Design review of a nanobody against an Actinomycetaceae DUF35 domain-containing protein

Target sequence: MATPVWVTGDIIAITYPGAPGGNGAHTPEVRIAVETTAGLLTLIFQGRRTIDCVRVGDRIRARIVPLRRRGVLVAYNPEYIVL

Starting nanobody, numbered sequentially along the chain: QVQLQESGGGLVQAGGSLRLSCAASERLSDYFVVGWFRQGPGKEREFAAAIGWEVGRTYYADSVKGRFTISRDNDKNTVYLQMNSLKPDDTAVYYCAATNELLSSGILKESDVAYWGQGTQVTVSS

Predicted complex (target, then binder):
């Protein structure tokens, strides 16, 4: 069982899914980028087109199970708060 | 429970060098930051240097840049601080410190630290 770790950092980018109805087969995702001491971390929120009360420059605290994919650190659907 | 043990402190003449070591009692998470704080006589404990465990990125306080070099040996669970061009102002108790969280910066505050060593004295005579 993977051990979760906490992260605290500043949001440097938020990527929203494209317009509905394009290639409608894919689940929408919101992606939040945070620079960390282990490199760039991308928080991926599946099944969403938006995420309330989160902006570039906000400080976020999340409980993540990080995975390294092709050199990029990612975490799926973490619990989080904006500080 | 991680325990940190410093070694390598001592007395040295100004202009000299020392190498501090900090051994961890167990393998640290790749996502942690490990480093050093120091507390000089009558002063508050201040950040000196740190290294990100996985990627090896280093972070230094302005007062030690160019003179101190931090490194790590992941296989030995050990962090090293090479201190060159020592000055009397570098006299302090040096504490090994480690986080248990992933951070946005390795310039640590005391509130970031989860594990402290007992400290090792460094004395730089003029």
């Amino acid at each position: 069982m993977a051990t979760p770790v906490w992260v605290t950092g500043d949001i440097i980018a938020i990527t929203y899914p494209g317009a509905p109805g394009g290639n409608g087969a894919h689940t929408p995702e919101v992606r939040i980028a945070v620079e960390t001491t282990a490199g760039l971390l991308t928080l991926i929120f599946q099944g969403r087109r938006t995420i309330d009360c989160v902006r570039v420059g906000d400080r976020i605290r999340a409980r993540i199970v990080p995975l390294r994919r092709r050199g990029v650190l990612v975490a799926y659907n973490p619990e989080y708060i904006v500080l | 429970q991680v325990q940190l043990q410093e070694s390598g402190g001592g007395l040295v003449q100004a202009g000299g060098s020392l190498r501090l070591s900090c051994a961890a009692s167990e393998r640290l998470s790749d996502y942690f930051v490990v480093g050093w704080f120091r507390q000089g006589p009558g002063k508050e404990r201040e950040f000196a240097a740190a290294i990100g465990w996985e990627v090896g990125r280093t972070y230094y306080a302005d007062s030690v840049k160019g003179r101190f070099t931090i490194s790590r040996d992941n296989d030995k669970n050990t962090v090293y601080l090479q201190m060159n061009s020592l000055k009397p102002d570098d006299t302090a108790v040096y504490y090994c410190a480690a986080t248990n969280e992933l951070l946005s910066s390795g310039i640590l505050k005391e509130s970031d630290v989860a594990y402290w060593g007992q400290g090792t004295q460094v004395t730089v005579s003029s």

All structures and effects described here come from computation, and none from experiment.

1. With p.Glu101Val, the binder is predicted to hold the target far more loosely than the parent sequence does. In CDR3, Glu101 rests against target Trp6 and forms a salt bridge with target Arg61. Valine is shorter and uncharged, and the mutant finds no reliable placement, which suggests that the glutamate helps anchor the loop.

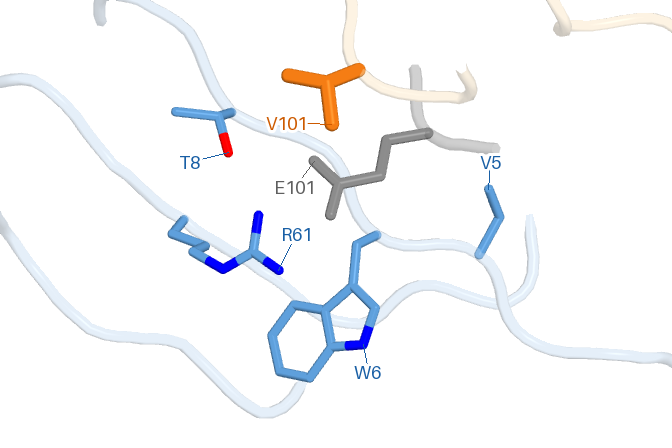
The p.Glu101Val mutant laid onto the parent's pose near target Trp6 and Arg61, with the old side chain gray, the new one orange and target residues blue. Dashes in these pictures mark polar contacts in a single prediction; the discussion ignores those that don't recur across predictions.

2. The p.Tyr31Phe, p.Glu54Tyr mutant is expected to engage the target much less strongly than the parent sequence. Tyr31 in CDR1 lies against target Pro66 and Leu73, while Glu54 in CDR2 pairs with target Arg68. No dependable pose emerges. Phenylalanine keeps the ring, so the lost charge pair is the likelier cause, though neither swap is tested alone.

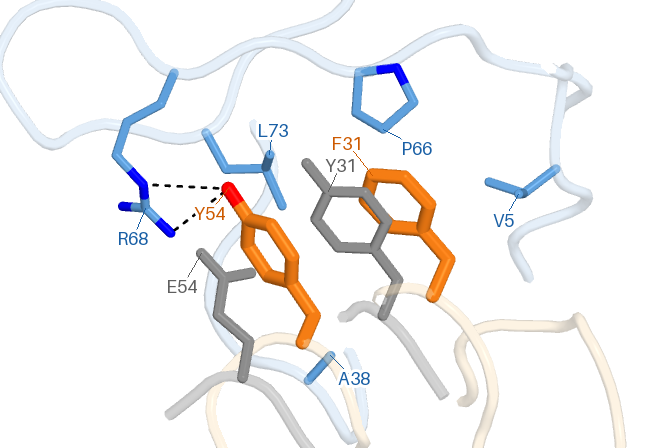
p.Tyr31Phe and p.Glu54Tyr beside target Pro66, Arg68 and Leu73.

3. The modeled complex suggests that p.Tyr31Asn with p.Leu103Val greatly loosens binding, leaving the pose uncertain. Asparagine offers little nonpolar surface to target Pro66 and Leu73. Leu103 in CDR3 hydrogen-bonds to target Thr37 through its backbone, which a beta-branched valine might distort. Either swap could be responsible.

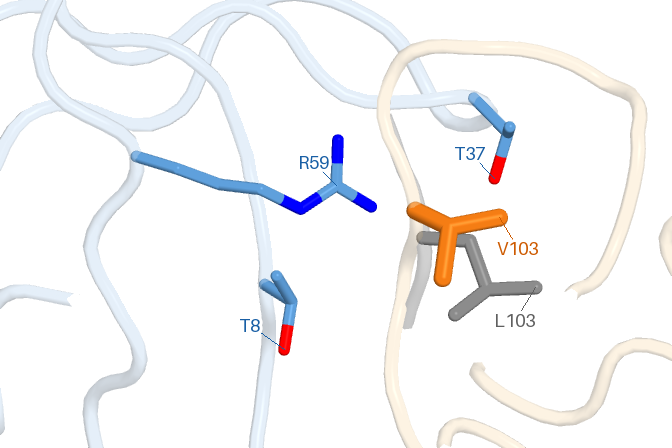
p.Leu103Val near target Thr8, Thr37 and Arg59.

4. Carrying p.Tyr31Lys and p.Leu103Tyr, the binder has a far looser predicted grip and no settled position on the target. Lysine brings a charge to the nonpolar patch at target Pro66 and Leu73. Tyrosine could in principle keep the backbone bonds to target Thr37, but its ring needs more room. The two effects cannot be separated here.

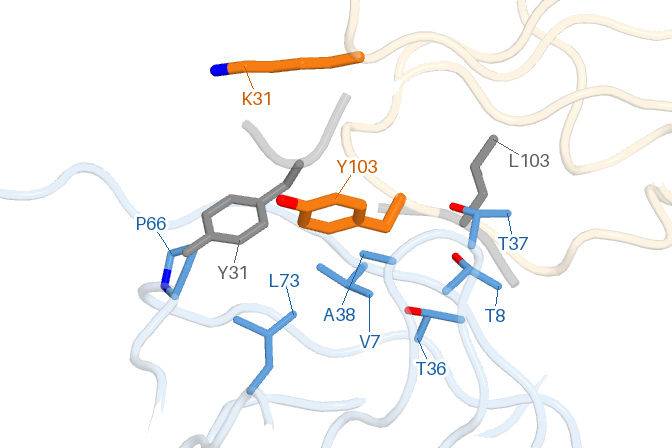
p.Tyr31Lys and p.Leu103Tyr with target Thr37, Pro66 and Leu73.

5. The p.Glu101Leu, p.Ser104Asn mutant is computed to engage the target far less strongly than the parent sequence, and cannot be docked reliably. Leucine, like valine, cannot pair with target Arg61, which may be explanation enough. Ser104 in CDR3 shares a main-chain hydrogen bond with target Thr8, and whether asparagine disturbs it is unresolved.

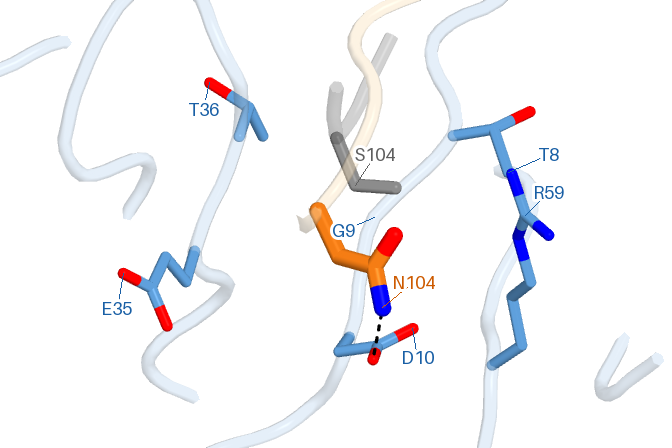
p.Ser104Asn near target Thr8, Gly9 and Glu35.

6. Modeling suggests that p.Val55Gly sharply loosens binding. Val55 in CDR2 leans on Ala38 in a target loop, and with glycine the binder has no well-defined pose. So modest a contact hardly explains the size of the loss, and added flexibility in CDR2 may contribute.

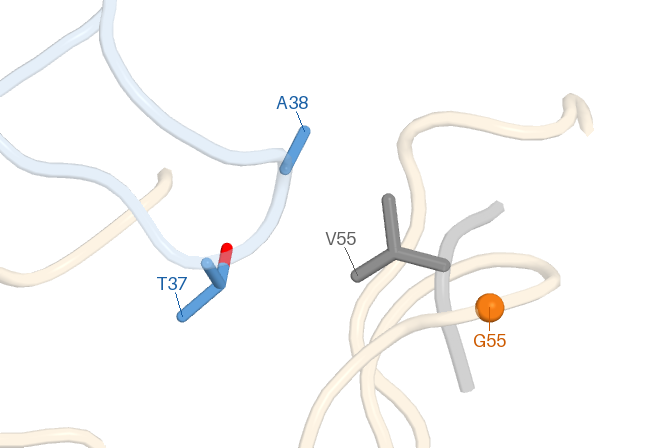
The p.Val55Gly mutant laid onto the parent's pose by target Thr37 and Ala38.

7. With p.Tyr31Lys alone, the binder is predicted to bind far more loosely. The ring that covers target Pro66 and Leu73 gives way to a flexible, positive side chain, and no trustworthy pose remains. A charge probably suits this nonpolar patch poorly. This swap could by itself account for mutant 4, so that result says little about Tyr103.

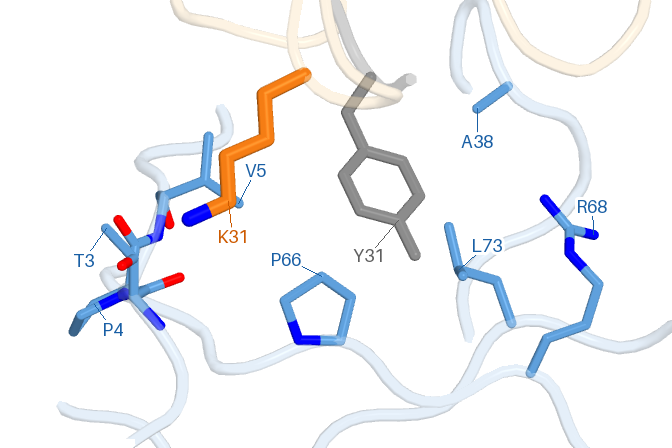
The p.Tyr31Lys mutant laid onto the parent's pose near target Pro66, Arg68 and Leu73.

8. The p.Tyr31Leu, p.Gly52Ser mutant is expected to engage the target much more strongly than the parent sequence. Leu31 keeps the contacts with target Pro66 and Leu73, so an aromatic ring appears unnecessary there. In CDR2, Gly52 only grazes target Thr37, whereas Ser52 hydrogen-bonds to its backbone. Binder Phe32 also gains a contact with target Val5. A closer CDR1 fit and the new bond may both help, and the two swaps pass together into the parent sequence.

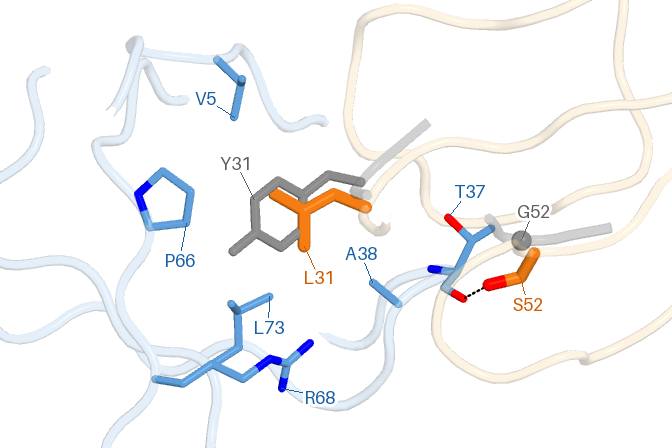
p.Tyr31Leu and p.Gly52Ser with target Val5, Thr37, Pro66 and Leu73.

9. The modeled complex suggests that p.Ser52Gln with p.Tyr59Trp tightens binding. Gln52 gives up the serine's hydrogen bond and lies against target Ala38, which binder Leu102 no longer contacts. Also in CDR2, Trp59 settles on target Thr37, which the tyrosine scarcely reaches. Fuller coverage of this target loop seems to outweigh the lost bond. Both swaps join the parent sequence.

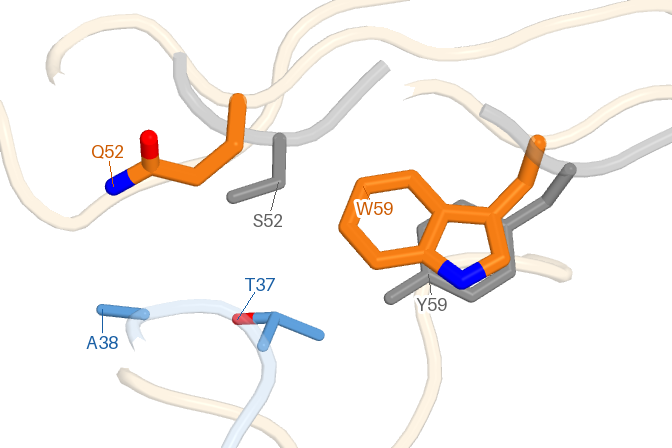
p.Ser52Gln and p.Tyr59Trp at target Thr37 and Ala38.

10. With p.Leu31Val and p.Glu101Tyr, predicted binding is far looser, and the placement becomes unreliable. Leu31 here touches target Ala38, Pro66 and Leu73, a span that valine may be too short to cover. Tyrosine cannot replace the salt bridge from Glu101 to target Arg61. That loss fits the earlier mutants at 101, but the blame may be shared.

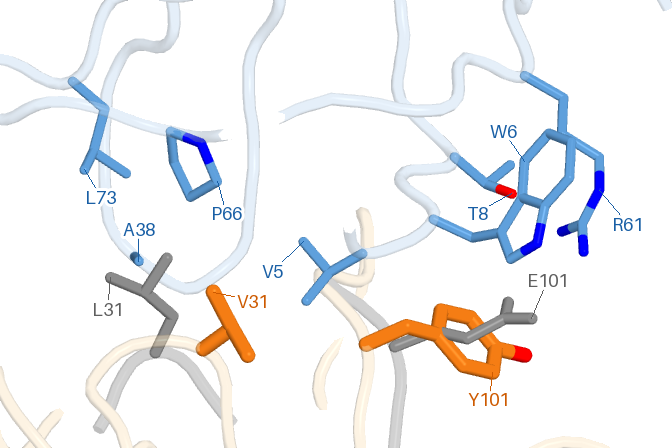
p.Leu31Val and p.Glu101Tyr with target Trp6, Arg61, Pro66 and Leu73.

11. The p.Glu101Ile, p.Ser104Tyr mutant is computed to engage the target much less strongly than the parent sequence, without any convincing pose. Isoleucine removes the charge that faces target Arg61. Tyrosine adds a large ring where the backbone of Ser104 meets target Thr8, and may crowd that pairing, although its own effect is not isolated.

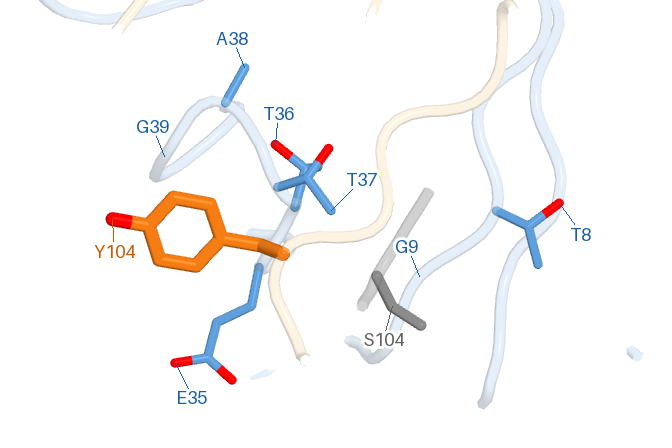
p.Ser104Tyr laid onto the parent's pose near target Thr8, Glu35 and Thr36.

12. The model indicates that p.Arg57Ser with p.Leu103Glu greatly loosens binding, and it cannot place the mutant with any certainty. Arg57 in CDR2 only brushes target Thr36 and Thr37, while Leu103 bonds to Thr37 through its backbone. A charge at 103 may unsettle CDR3, or the arginine may support the nanobody's own loops. The contacts do not decide between these explanations.

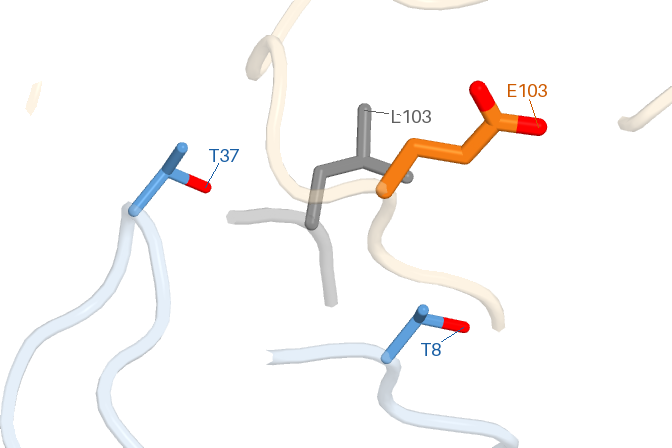
p.Leu103Glu beside target Thr8 and Thr37.

13. With p.Leu102Ile, the binder is predicted to hold the target more tightly. Both residues make main-chain hydrogen bonds with target Trp6 and Thr8 and nestle against target Val7 and Thr36, so the contacts do not explain the gain. Beta-branched isoleucine favors an extended backbone and may steady this part of CDR3 alongside the target strand. The swap enters the parent sequence.

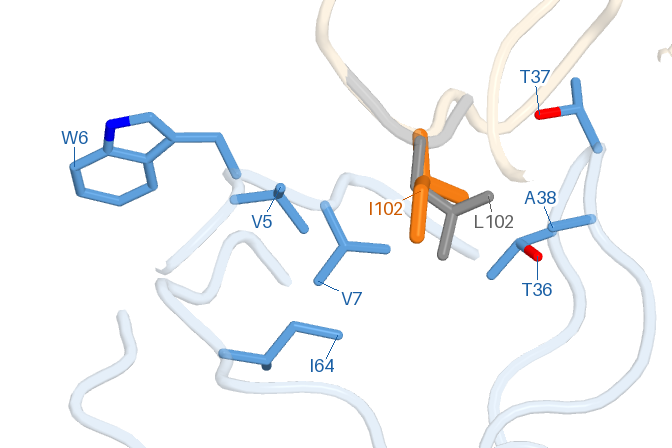
p.Leu102Ile among target Trp6, Val7 and Thr36.

14. The p.Val55Leu, p.Trp59Tyr mutant is expected to engage the target about as strongly as the parent sequence. Val55 by now has no consistent target contact, and the longer leucine reaches target Ala38. Tyr59 largely loses the tryptophan's hold on target Thr37, while binder Gln52 picks up contact there. The gains and losses may simply cancel, and neither swap is kept.

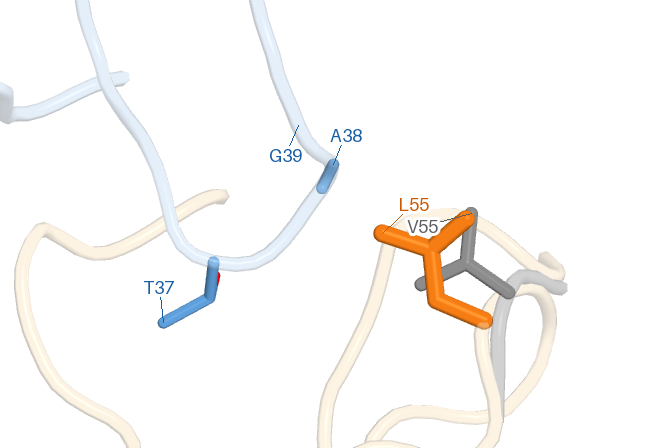
p.Val55Leu near target Thr37, Ala38 and Gly39.

15. Modeling suggests that p.Leu31Tyr with p.Ile102Ala loosens binding drastically, leaving no stable pose. Tyr31 is able to cover target Pro66 and Leu73 in the starting design, so suspicion falls mainly on alanine, which strips away most of the side chain lying against target Val7 and Thr36. The return to tyrosine may add to the loss.

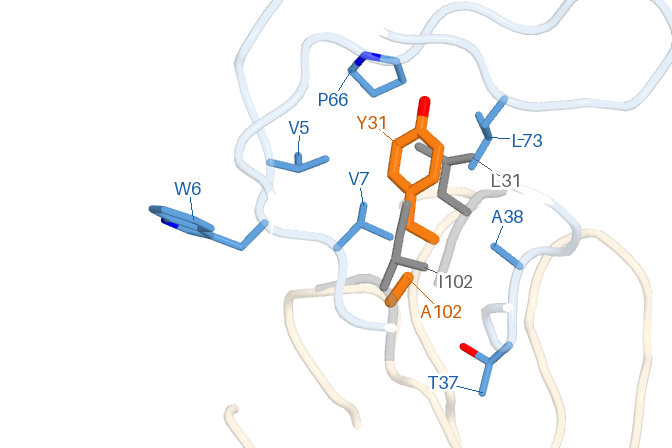
p.Leu31Tyr and p.Ile102Ala with target Val7, Pro66 and Leu73.

16. Carrying p.Ile102Asn and p.Ser104Asn, the binder is predicted to bind far more loosely, and its position is poorly defined. Both swaps fall in the stretch whose backbone pairs with target Trp6 and Thr8. Asparagine at 102 sets a polar amide against target Val7, a plausible cause, but Asn104 again appears only with another swap.

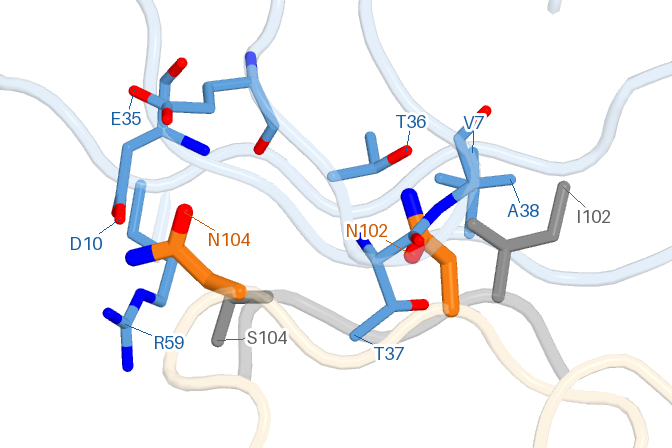
The p.Ile102Asn, p.Ser104Asn mutant laid onto the parent's pose near target Val7, Glu35 and Thr36.

17. The p.Glu101Ile mutant is computed to engage the target far less strongly than the parent sequence. A pose survives, but Ile101 loses both target Trp6 and Arg61 and only skims target Thr37. New contacts from binder Ile102 to target Ala38 and from binder Ser104 to target Thr8 do not compensate. This supports a need for glutamate's charge and reach, and could explain mutant 11 without Tyr104.

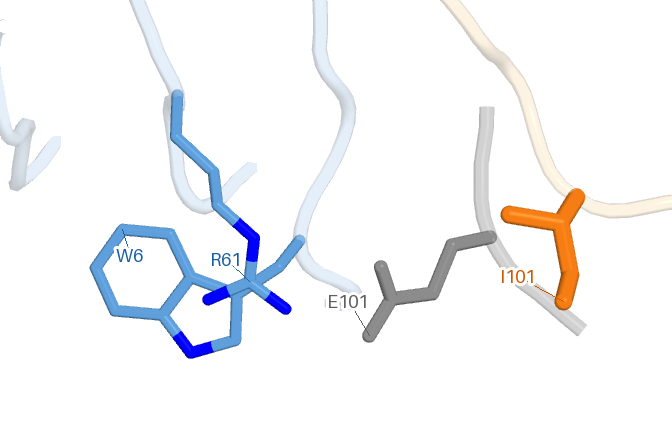
p.Glu101Ile with target Trp6 and Arg61.

18. The modeled complex suggests that p.Ser105Thr leaves binding essentially unchanged. Serine and threonine alike make only glancing contact with target Thr37, so the extra methyl group probably has little to do at this edge of CDR3. The parent sequence keeps its serine.

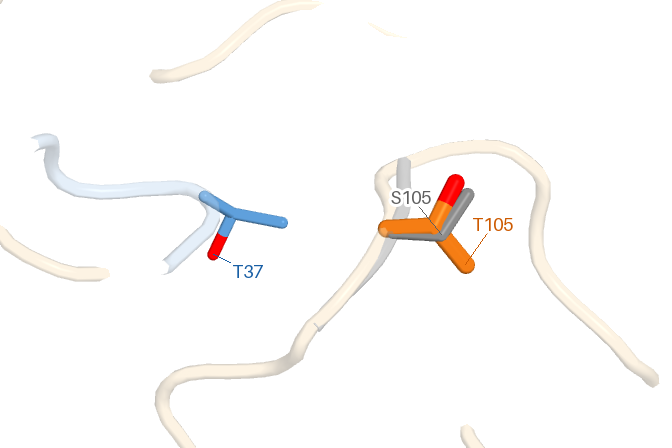
p.Ser105Thr next to target Thr37.

The best design is mutant 13, which differs from the start by p.Tyr31Leu, p.Gly52Gln, p.Tyr59Trp and p.Leu102Ile. It is predicted to bind far more strongly than the starting nanobody, through a confidently modeled interface.

Its sequence is: QVQLQESGGGLVQAGGSLRLSCAASERLSDLFVVGWFRQGPGKEREFAAAIQWEVGRTWYADSVKGRFTISRDNDKNTVYLQMNSLKPDDTAVYYCAATNEILSSGILKESDVAYWGQGTQVTVSS

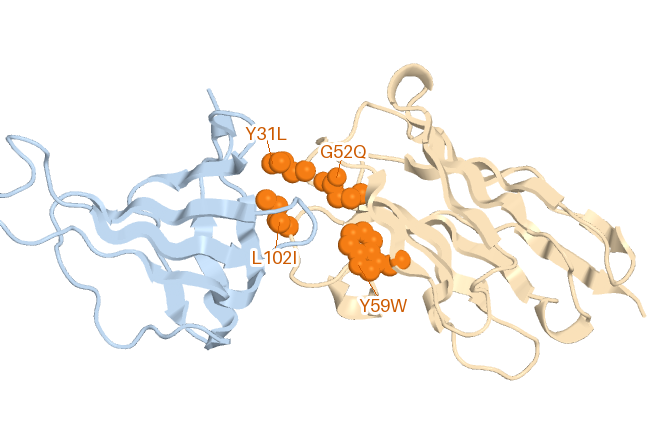
The whole final complex, with the target pale blue, the binder pale orange and the side chains that differ from the start as orange spheres.

Against this target, the predictions favor a CDR3 whose backbone, at 102 to 104, bonds to target Trp6, Thr8 and Thr37. Glutamate at 101, meeting target Trp6 and Arg61, is the best-supported requirement, since every mutant that replaces it fares far worse. Position 102 favors a substantial aliphatic side chain against target Val7 and Thr36, with isoleucine ahead of leucine. Binder Leu103 and Ser104, like Glu54 opposite target Arg68, are safest retained, although they are only ever changed alongside other residues.

Around that core, the predictions favor nonpolar CDR1 contacts: Leu31 on target Pro66 and Leu73, Phe32 on target Val5, and Val33 on target Thr37. In CDR2 they favor Gln52 and Trp59, taken as a pair, covering target Ala38 and Thr37. Binder position 105 accepts serine or threonine. The clearest things to avoid are a hydrophobic residue at 101, lysine at 31 and glycine at 55, and paired swaps also caution against a small or polar residue at 102.